# Designing a minibinder for a DRTGG domain-containing protein

The target is a DRTGG domain-containing protein from an Erysipelotrichaceae bacterium.

Target sequence: MKISELIEKTGFSLATRNLETEAEVTGVYCGDLLSWVMGRGEPGQAWITVQVHNNVIAVALLREFSCVIIADGAMVSEDLIQKAEEEQLVLIESKLPVYETAQKLNALGL

Starting binder sequence: GPERILRDVFAGGDPSDEELVLGKIAAAVELAERHGEDVLRALEDVLVEYLERHPEVIGYFERAYAEMTPRQREVLERAMRRVAARQ

The predicted pose of the binder on its target:
Amino acid sequence: MKISELIEKTGFSLATRNLETEAEVTGVYCGDLLSWVMGRGEPGQAWITVQVHNNVIAVALLREFSCVIIADGAMVSEDLIQKAEEEQLVLIESKLPVYETAQKLNALGL
Amino acid sequence: GPERILRDVFAGGDPSDEELVLGKIAAAVELAERHGEDVLRALEDVLVEYLERHPEVIGYFERAYAEMTPRQREVLERAMRRVAARQ
């Protein structure tokens, strides 16, 4: 499933509006502990987290996540968006809590 | 590409969080393993520069040595030998 289709079907918001959304999403990873995510995330997964720390981008790049979905309405700063765009990392925002955000993706077959 | 990712990830960041630094290095080795020997060589180059800027990271490696994979040890040991040779 392309990121663009995921956004359309979930109604989540694209935060990195200057990036193309053509990459494939192959699975989902949920987690907020960065050191744990760095050992467990797999390439192509969409990463669901409430973490908005600067290191989110480094973790996502190293694990080769297709996108990051910031859940539960956690505040995504303009600085984080700009850094993500510079690194070609798609950020998406969900107002739903982590579990309900994951349920939306699961309903799409992820 | 993966070489750019490695350069960007290690260009900055605060090295004071030992667990996060060790996790970042481990993830970088796995990234390089997925992308081949050219990326492993690029990682070694990046780590040489990183260890020169942040010598305290050598101590993190020494404390975590027993928990590292053979590939992580190999890459870090090569980088550390190169750092020593440049001093």
């Amino acid at each position: 499933m392309k990121i663009s289709e995921l956004i359309e079907k979930t109604g989540f918001s694209l935060a990195t509006r200057n990036l193309e959304t053509e990459a494939e999403v192959t699975g989902v990873y949920c987690g907020d502990l960065l050191s744990w995510v760095m050992g467990r995330g797999e390439p192509g997964q969409a990463w669901i987290t409430v973490q908005v720390h600067n290191n989110v981008i480094a973790v996502a790049l190293l694990r080769e996540f297709s996108c990051v979905i910031i859940a539960d309405g956690a505040m995504v700063s303009e600085d984080l968006i700009q850094k993500a765009e510079e690194e070609q990392l798609v950020l998406i925002e969900s107002k739903l809590p982590v579990y309900e955000t994951a349920q939306k993706l699961n309903a799409l077959g992820l | 590409g993966p070489e750019r990712i490695l350069r960007d990830v290690f260009a900055g960041g605060d090295p004071s969080d030992e667990e996060l630094v060790l996790g970042k290095i481990a993830a970088a080795v796995e990234l390089a393993e997925r992308h081949g020997e050219d990326v492993l060589r690029a990682l070694e180059d990046v780590l040489v520069e990183y260890l020169e800027r942040h010598p305290e990271v050598i101590g993190y490696f020494e404390r975590a040595y027993a928990e590292m994979t053979p590939r992580q040890r190999e890459v870090l040991e090569r980088a550390m030998r190169r750092v020593a040779a440049r001093q």

Every structure and binding outcome here comes from a computed prediction, and none has been measured.

## Leu6Lys/Val9Trp

In the binder's first helix, Leu6 grazes the target's Leu62, while Val9 rests against its Ala58 and Leu62. Does Leu6Lys/Val9Trp raise, lower or preserve predicted binding?

Prediction: It lowers it sharply.

No reliable binding arrangement emerges. A charge beside this nonpolar patch or an oversized ring within it could be responsible. The starting design remains the current lead.

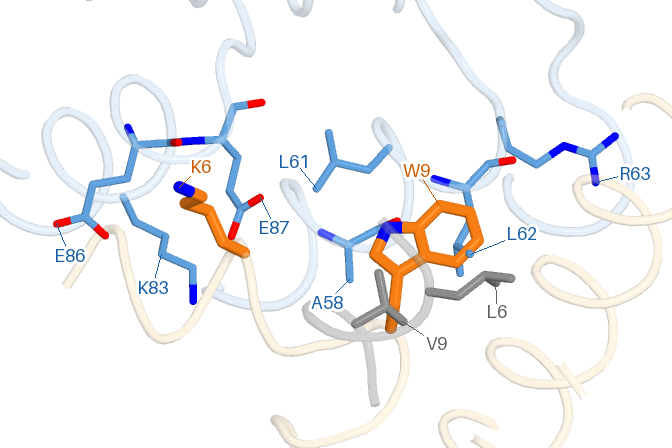
Leu6Lys/Val9Trp overlaid on the earlier pose near target Ala58, Leu61 and Leu62, with old side chains gray, new ones orange and target residues blue. In every panel, a dashed line is a polar contact in that particular model; some don't hold up in repeat predictions, and the text doesn't count them.

## Asp8Ala/Lys24Tyr

Binder Asp8 lies against the target's similarly charged Glu87, and Lys24, in the second helix, contacts target Met38 and Leu62. Does Asp8Ala/Lys24Tyr make a weaker predicted binder?

Prediction: No, binding is about the same.

The like-charge pairing disappears, and Tyr24 adds contact with target Ala58 and a hydrogen bond to Asn55. However, binder Leu20 and Ala27 lose Met38, so gains and losses may cancel. Neither change is kept.

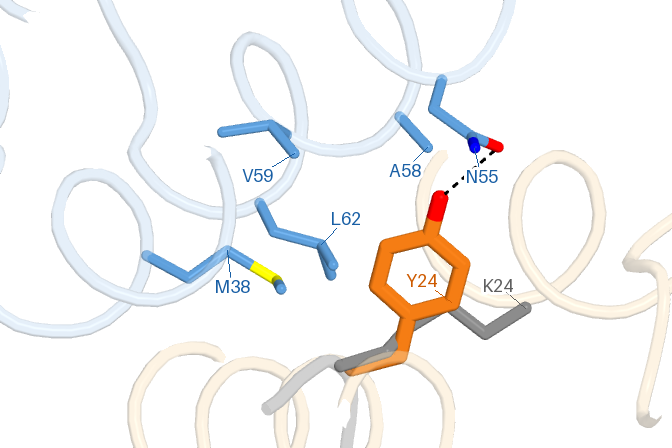
Lys24Tyr with target Met38, Asn55, Ala58 and Leu62.

## Glu19His/Leu20Ile

In the binder's second helix, Glu19 hydrogen-bonds to target Ser35 and Leu20 leans on target Met38. Should we expect Glu19His/Leu20Ile to boost binding?

Prediction: No, expect a decline.

His19 finds no stable partner, Ile20 touches target Leu34 instead of Met38, and binder Ala27 also loses Met38. Either the missing hydrogen bond or the thinner packing could matter. The lead stands.

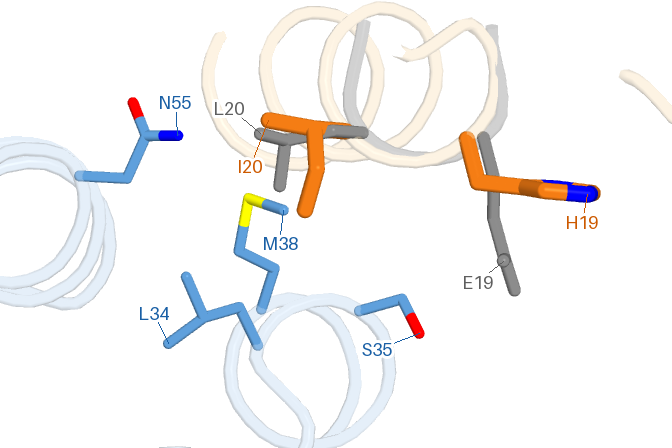
Glu19His/Leu20Ile with target Leu34, Ser35 and Met38.

## Gly23Ala

Binder Gly23, in the second helix, only brushes target Met38. How does predicted binding shift, if at all, with Gly23Ala?

Prediction: It shifts downward.

The new methyl group meets target Ser35 and Met38, and alanine usually suits a helix, so the contacts do not explain the decline. The variant is set aside.

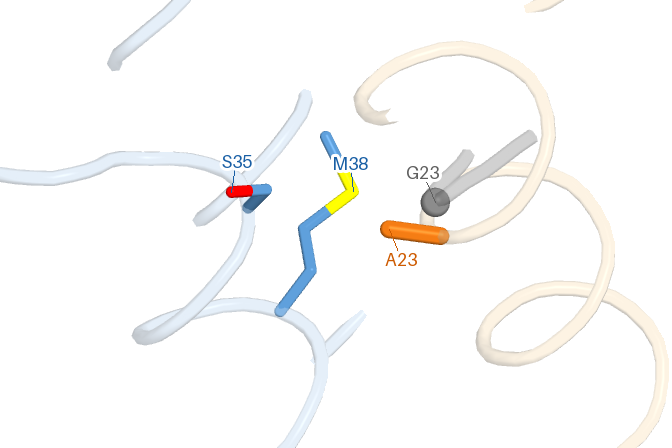
Gly23Ala with target Ser35 and Met38.

## Gly12Gln/Leu20Tyr

Binder Gly12 sits in a loop with no lasting target contact, while Leu20 touches target Met38. Does Gly12Gln/Leu20Tyr raise, lower or preserve predicted binding?

Prediction: It raises it.

Tyr20 keeps Met38 and reaches target Asn55, with which it packs and forms a hydrogen bond. A ring tipped with a hydroxyl suits such mixed nonpolar and polar neighbors. Gln12 remains unengaged, though its contribution cannot be separated. This variant becomes the current lead.

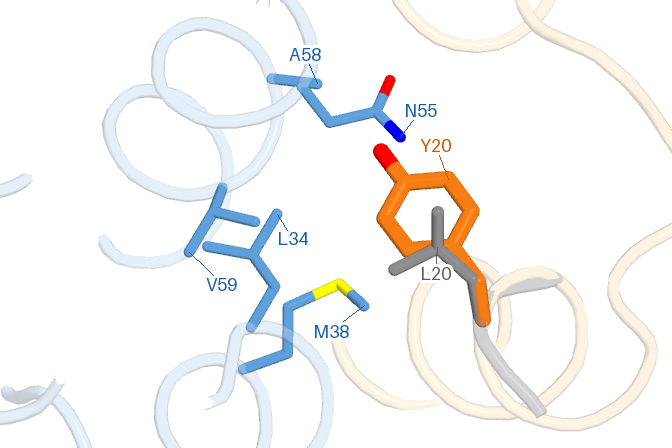
Leu20Tyr with target Leu34, Met38 and Asn55.

## Glu30Ile

Binder Glu30, in the second helix, forms a salt bridge with target Arg63. Does Glu30Ile weaken predicted binding?

Prediction: Yes, it is much weaker.

The binder docks differently, with Ile30 against target Met38. Isoleucine cannot pair with arginine's charge, which suggests the salt bridge helps hold the original orientation. Glu30 stays.

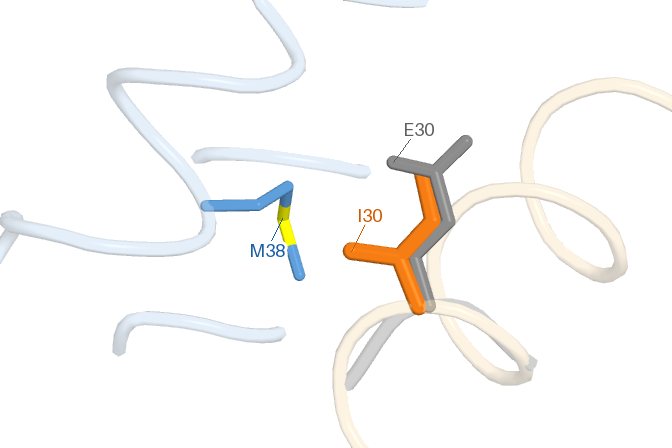
Glu30Ile near target Met38, with the old binder overlaid on the new pose.

## Ala27Ser/Arg34Gln

Binder Ala27 contacts target Leu62. Farther along the second helix, Arg34 rests on target Pro43, hydrogen-bonds to the Leu62 backbone and forms a salt bridge with Glu64, despite the nearby positive Arg63. Is Ala27Ser/Arg34Gln likely to boost binding?

Prediction: No, expect a steep decline.

The model cannot place the binder with confidence. Glutamine lacks arginine's charge and reach, a plausible cause, although this pair does not isolate it. The lead is unchanged.

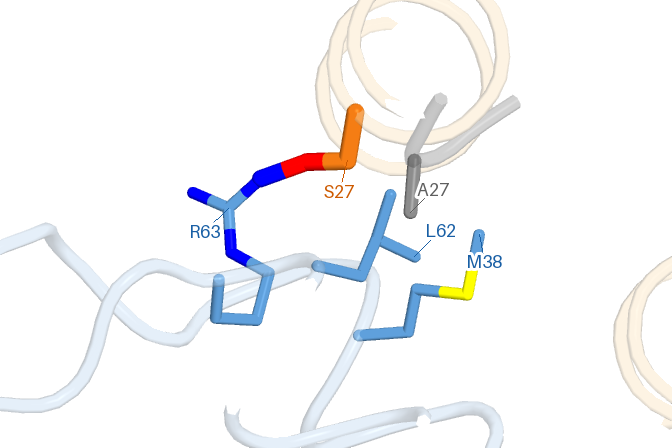
Ala27Ser with target Met38, Leu62 and Arg63.

## Leu31Val

In the current lead, second-helix Leu31 lies against target Leu62 and Glu64. Which way, if any, does Leu31Val move predicted binding?

Prediction: It moves far downward.

Val31 reaches only Leu62. Binder Arg34 loses its contact with Pro43 and its bond to the Leu62 backbone, and binder His35 no longer packs against Glu64. The shorter side chain probably leaves this end of the interface poorly supported. Leu31 is retained.

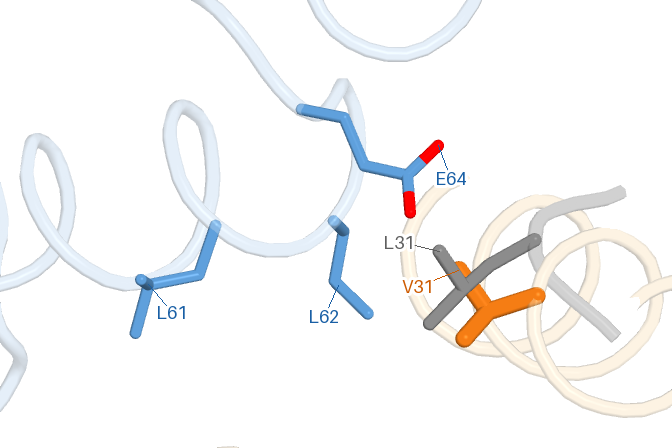
Leu31Val with target Leu61, Leu62 and Glu64.

## Leu6Asn/Gly23Asn

Binder Leu6 and Gly23 make only glancing contact with target Leu62 and Met38, respectively. Does Leu6Asn/Gly23Asn raise, lower or preserve predicted binding?

Prediction: It lowers it greatly.

No dependable pose is found. Both changes put a polar amide near nonpolar target residues, and asparagine is a poor helix former, so either could contribute. Both are discarded.

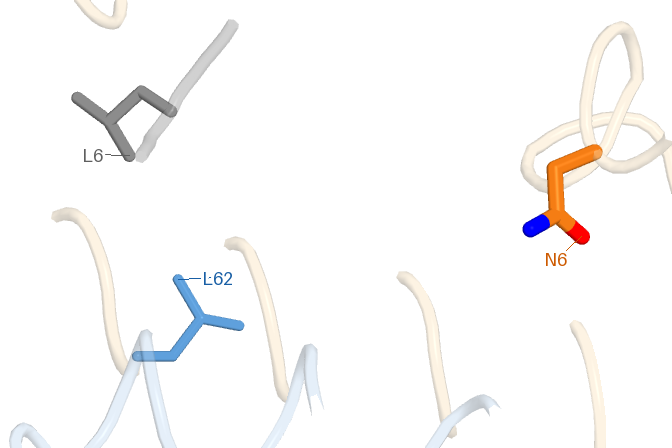
Leu6Asn near target Leu62, with the variant overlaid on the earlier pose.

## Gly23Tyr/Glu30Asp

Binder Gly23 skims target Met38, and Glu30 pairs with target Arg63. Does Gly23Tyr/Glu30Asp make a weaker predicted binder?

Prediction: No, binding is essentially unchanged.

Asp30 preserves the salt bridge, and Tyr23 lies against target Ser35 and Met38. Meanwhile, packing is lost between binder Glu19 and Ser35 and between binder Lys24 and Leu62. Position 23 evidently has room for a ring, and a shorter acid seems adequate at 30 in this pairing. The lead stays.

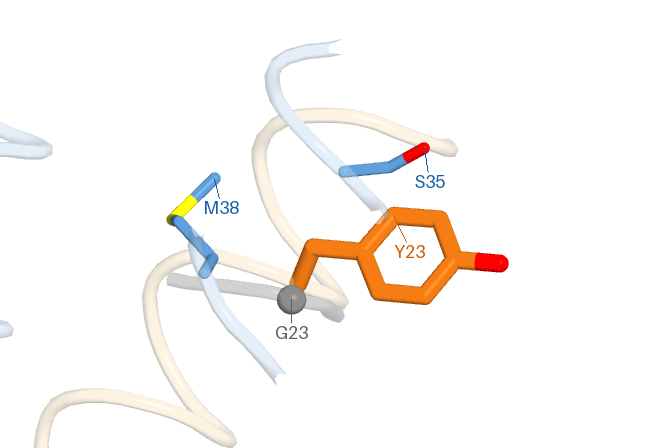
Gly23Tyr with target Ser35 and Met38.

## Ile5Leu/Glu19Asp

Ile5, in the binder's first helix, touches target Leu61, while Glu19 hydrogen-bonds to target Ser35. Should we expect a binding boost from Ile5Leu/Glu19Asp?

Prediction: No, expect a large drop.

Leu5 still meets Leu61, but Asp19, like His19 earlier, has no consistent target contact. Glutamate's length may be needed to reach Ser35, though an effect from position 5 cannot be excluded. Neither change carries forward.

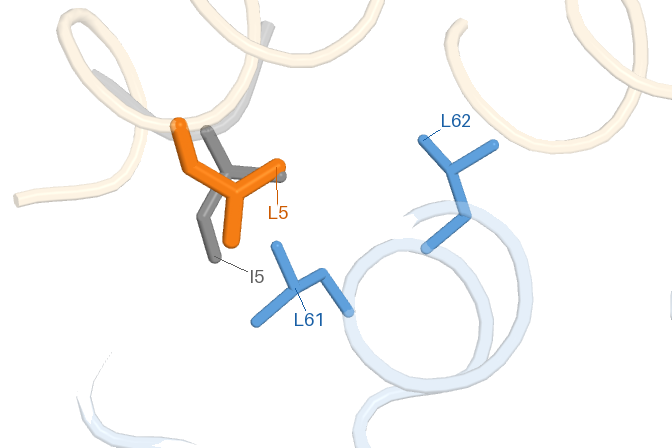
Ile5Leu with target Leu61 and Leu62.

## Leu6Asn

Binder Leu6 has just a faint contact with target Leu62. How does predicted binding respond to Leu6Asn alone?

Prediction: It falls a long way.

The binder adopts another pose, with Asn6 grazing target Glu42 and Pro43. So slight an original contact hardly explains the loss; leucine may instead support the binder's own helix packing. This change could by itself account for the decline with Leu6Asn/Gly23Asn. Leu6 stays.

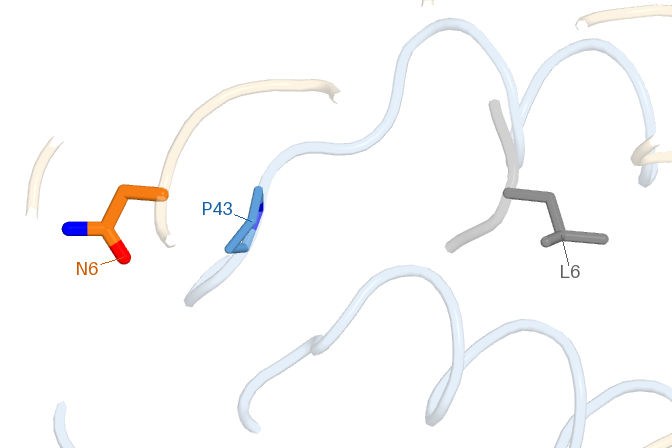
Leu6Asn near target Pro43, with the old binder overlaid on the new pose.

## Arg4Val/Arg34Gln

Arg4, in the binder's first helix, forms a salt bridge with target Glu87, while Arg34 engages target Pro43, Leu62 and Glu64. Does Arg4Val/Arg34Gln raise, lower or preserve predicted binding?

Prediction: It lowers it severely.

The binder's placement becomes uncertain. Neither replacement can form a salt bridge, so the loss of charge pairing is a likely reason, with each arginine's share unknown. The lead holds.

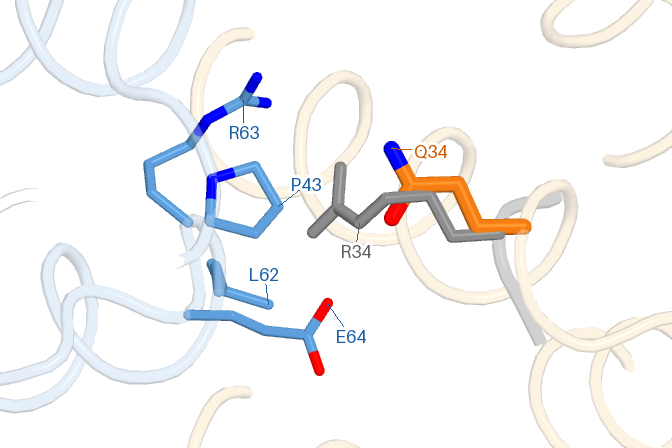
Arg34Gln overlaid on the earlier pose, with target Pro43, Leu62, Arg63 and Glu64.

## Tyr20Phe/Ala28Gln

Binder Tyr20 contacts target Met38 and hydrogen-bonds to Asn55, while second-helix Ala28 lightly touches target Leu62. Does Tyr20Phe/Ala28Gln weaken predicted binding?

Prediction: Yes, by a wide margin.

No convincing complex forms in the model. Phenylalanine lacks the hydroxyl, and glutamine may crowd Leu62 with a larger, polar group. The effects cannot be separated, and both changes are dropped.

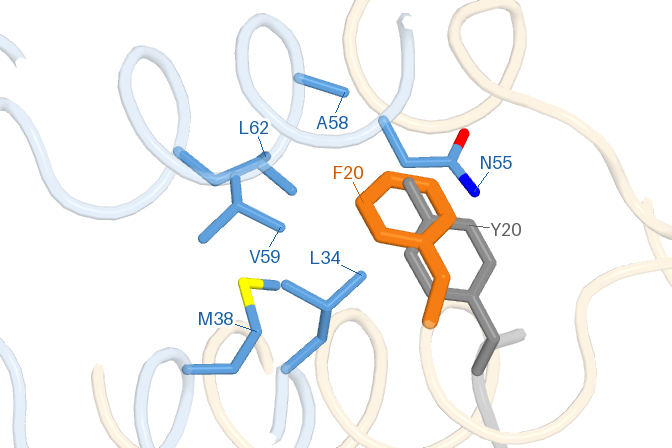
Tyr20Phe with target Met38, Asn55 and Leu62.

## Val9Phe/Arg34Phe

Binder Val9 sits against target Ala58 and Leu62, and Arg34 makes polar links to target Glu64 and the Leu62 backbone. Is a binding boost likely with Val9Phe/Arg34Phe?

Prediction: No, expect a major decline.

Again the pose is unresolved. Phenylalanine cannot make arginine's polar bonds and may be too bulky at position 9, as tryptophan may have been. The lead is retained.

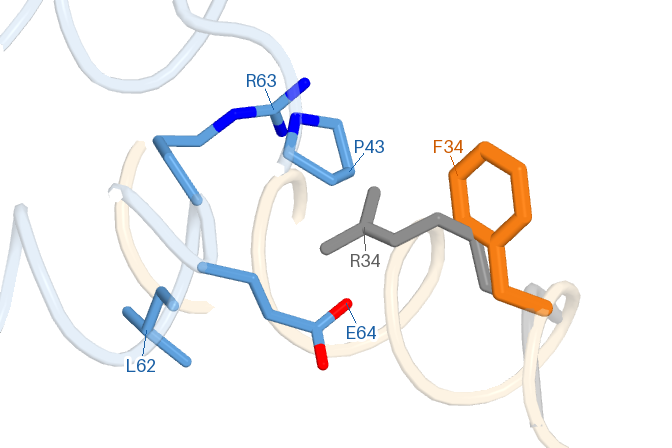
Arg34Phe overlaid on the earlier pose, with target Pro43, Leu62, Arg63 and Glu64.

## Lys24Leu/Leu31His

Binder Lys24 spans target Met38 and Leu62, while Leu31 spans target Leu62 and Glu64. Where does Lys24Leu/Leu31His take predicted binding?

Prediction: Steeply downward.

Leu24 keeps only Met38 and His31 only Leu62. Binder Ile5 gains contact with Leu62, but Asp8, Glu19 and Arg34 each lose packing against the target. Polar histidine may fill leucine's place poorly, though position 24 could share the blame. The variant is not kept.

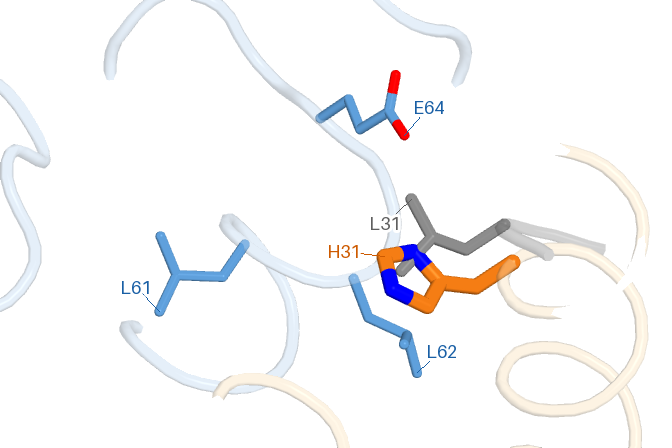
Leu31His with target Leu61, Leu62 and Glu64.

## Leu31Phe

Binder Leu31 still rests on target Leu62 and Glu64. Does Leu31Phe raise, lower or preserve predicted binding?

Prediction: It raises it.

Phe31 keeps both partners, although binder Lys24 loses Leu62. The broad nonpolar ring probably covers Leu62 and the carbon stem of Glu64 more fully, whereas valine and histidine both lost Glu64. This variant becomes the current lead.

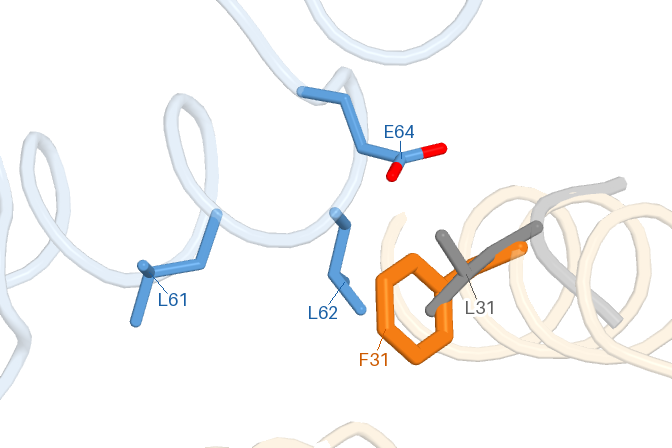
Leu31Phe with target Leu61, Leu62 and Glu64.

## Gly23Ala/Ala27Ser

Binder Gly23 lies at the fringe of target Met38, and Ala27 touches target Leu62. Does Gly23Ala/Ala27Ser make a weaker predicted binder?

Prediction: No, a stronger one.

Ala23 meets target Ser35 and Met38. Ser27 nestles against Met38 and Leu62 and hydrogen-bonds to the Met38 backbone and to Arg63, while binder Tyr20 gives up its hydrogen bond to Asn55.

Serine's small polar side chain may drive the gain, since Gly23Ala alone was unfavorable, but that test used a different lead. The result also casts more suspicion on Arg34Gln in the earlier Ala27Ser pairing. Both changes are kept.

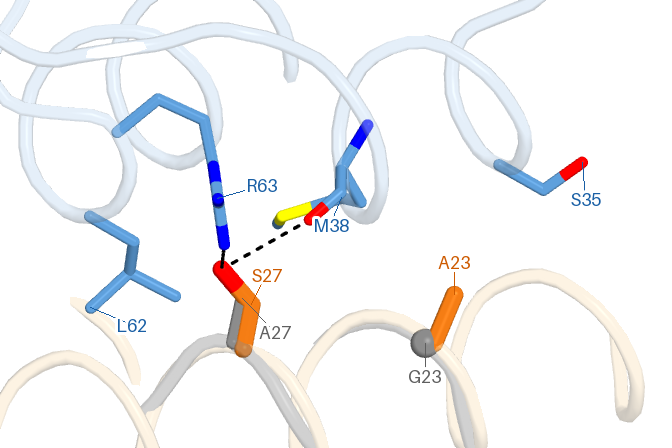
Gly23Ala/Ala27Ser with target Ser35, Met38, Leu62 and Arg63.

## What this target wants from a binder

The best design carries Gly12Gln/Leu20Tyr/Gly23Ala/Ala27Ser/Leu31Phe. It is predicted to bind far better than the starting design, with a confidently modelled interface.

Final binder sequence: GPERILRDVFAQGDPSDEEYVLAKIASAVEFAERHGEDVLRALEDVLVEYLERHPEVIGYFERAYAEMTPRQREVLERAMRRVAARQ

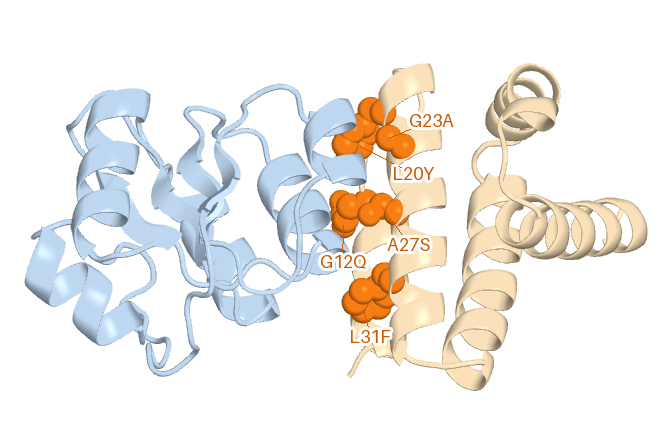
The final complex, with the target pale blue, the binder pale orange and side chains that differ from the start shown as orange spheres.

The predictions favor close packing around target Met38 and Leu62, mostly from the binder's second helix. Binder position 31 does best with a large nonpolar ring, and tyrosine at 20 fits against target Leu34, Met38 and Asn55. Serine at 27, alongside alanine at 23, adds hydrogen bonds within the packed region. Compact Val9 and Ala28 appear to suit the surface at Leu62.

Around that center, the predictions favor an acid at binder position 30 for target Arg63, Arg34 for Glu64 and the Leu62 backbone, Glu19 for Ser35, and Arg4 for Glu87. Binder His35 also hydrogen-bonds to Glu64, but was never varied.

The clearest changes to avoid, each computed to be very costly alone, are valine at 31, isoleucine at 30 and asparagine at 6, even though Leu6 scarcely meets the target. Evidence from paired changes also argues, less firmly, against rings at 9, glutamine at 28, and replacing Glu19 or either arginine at 4 and 34.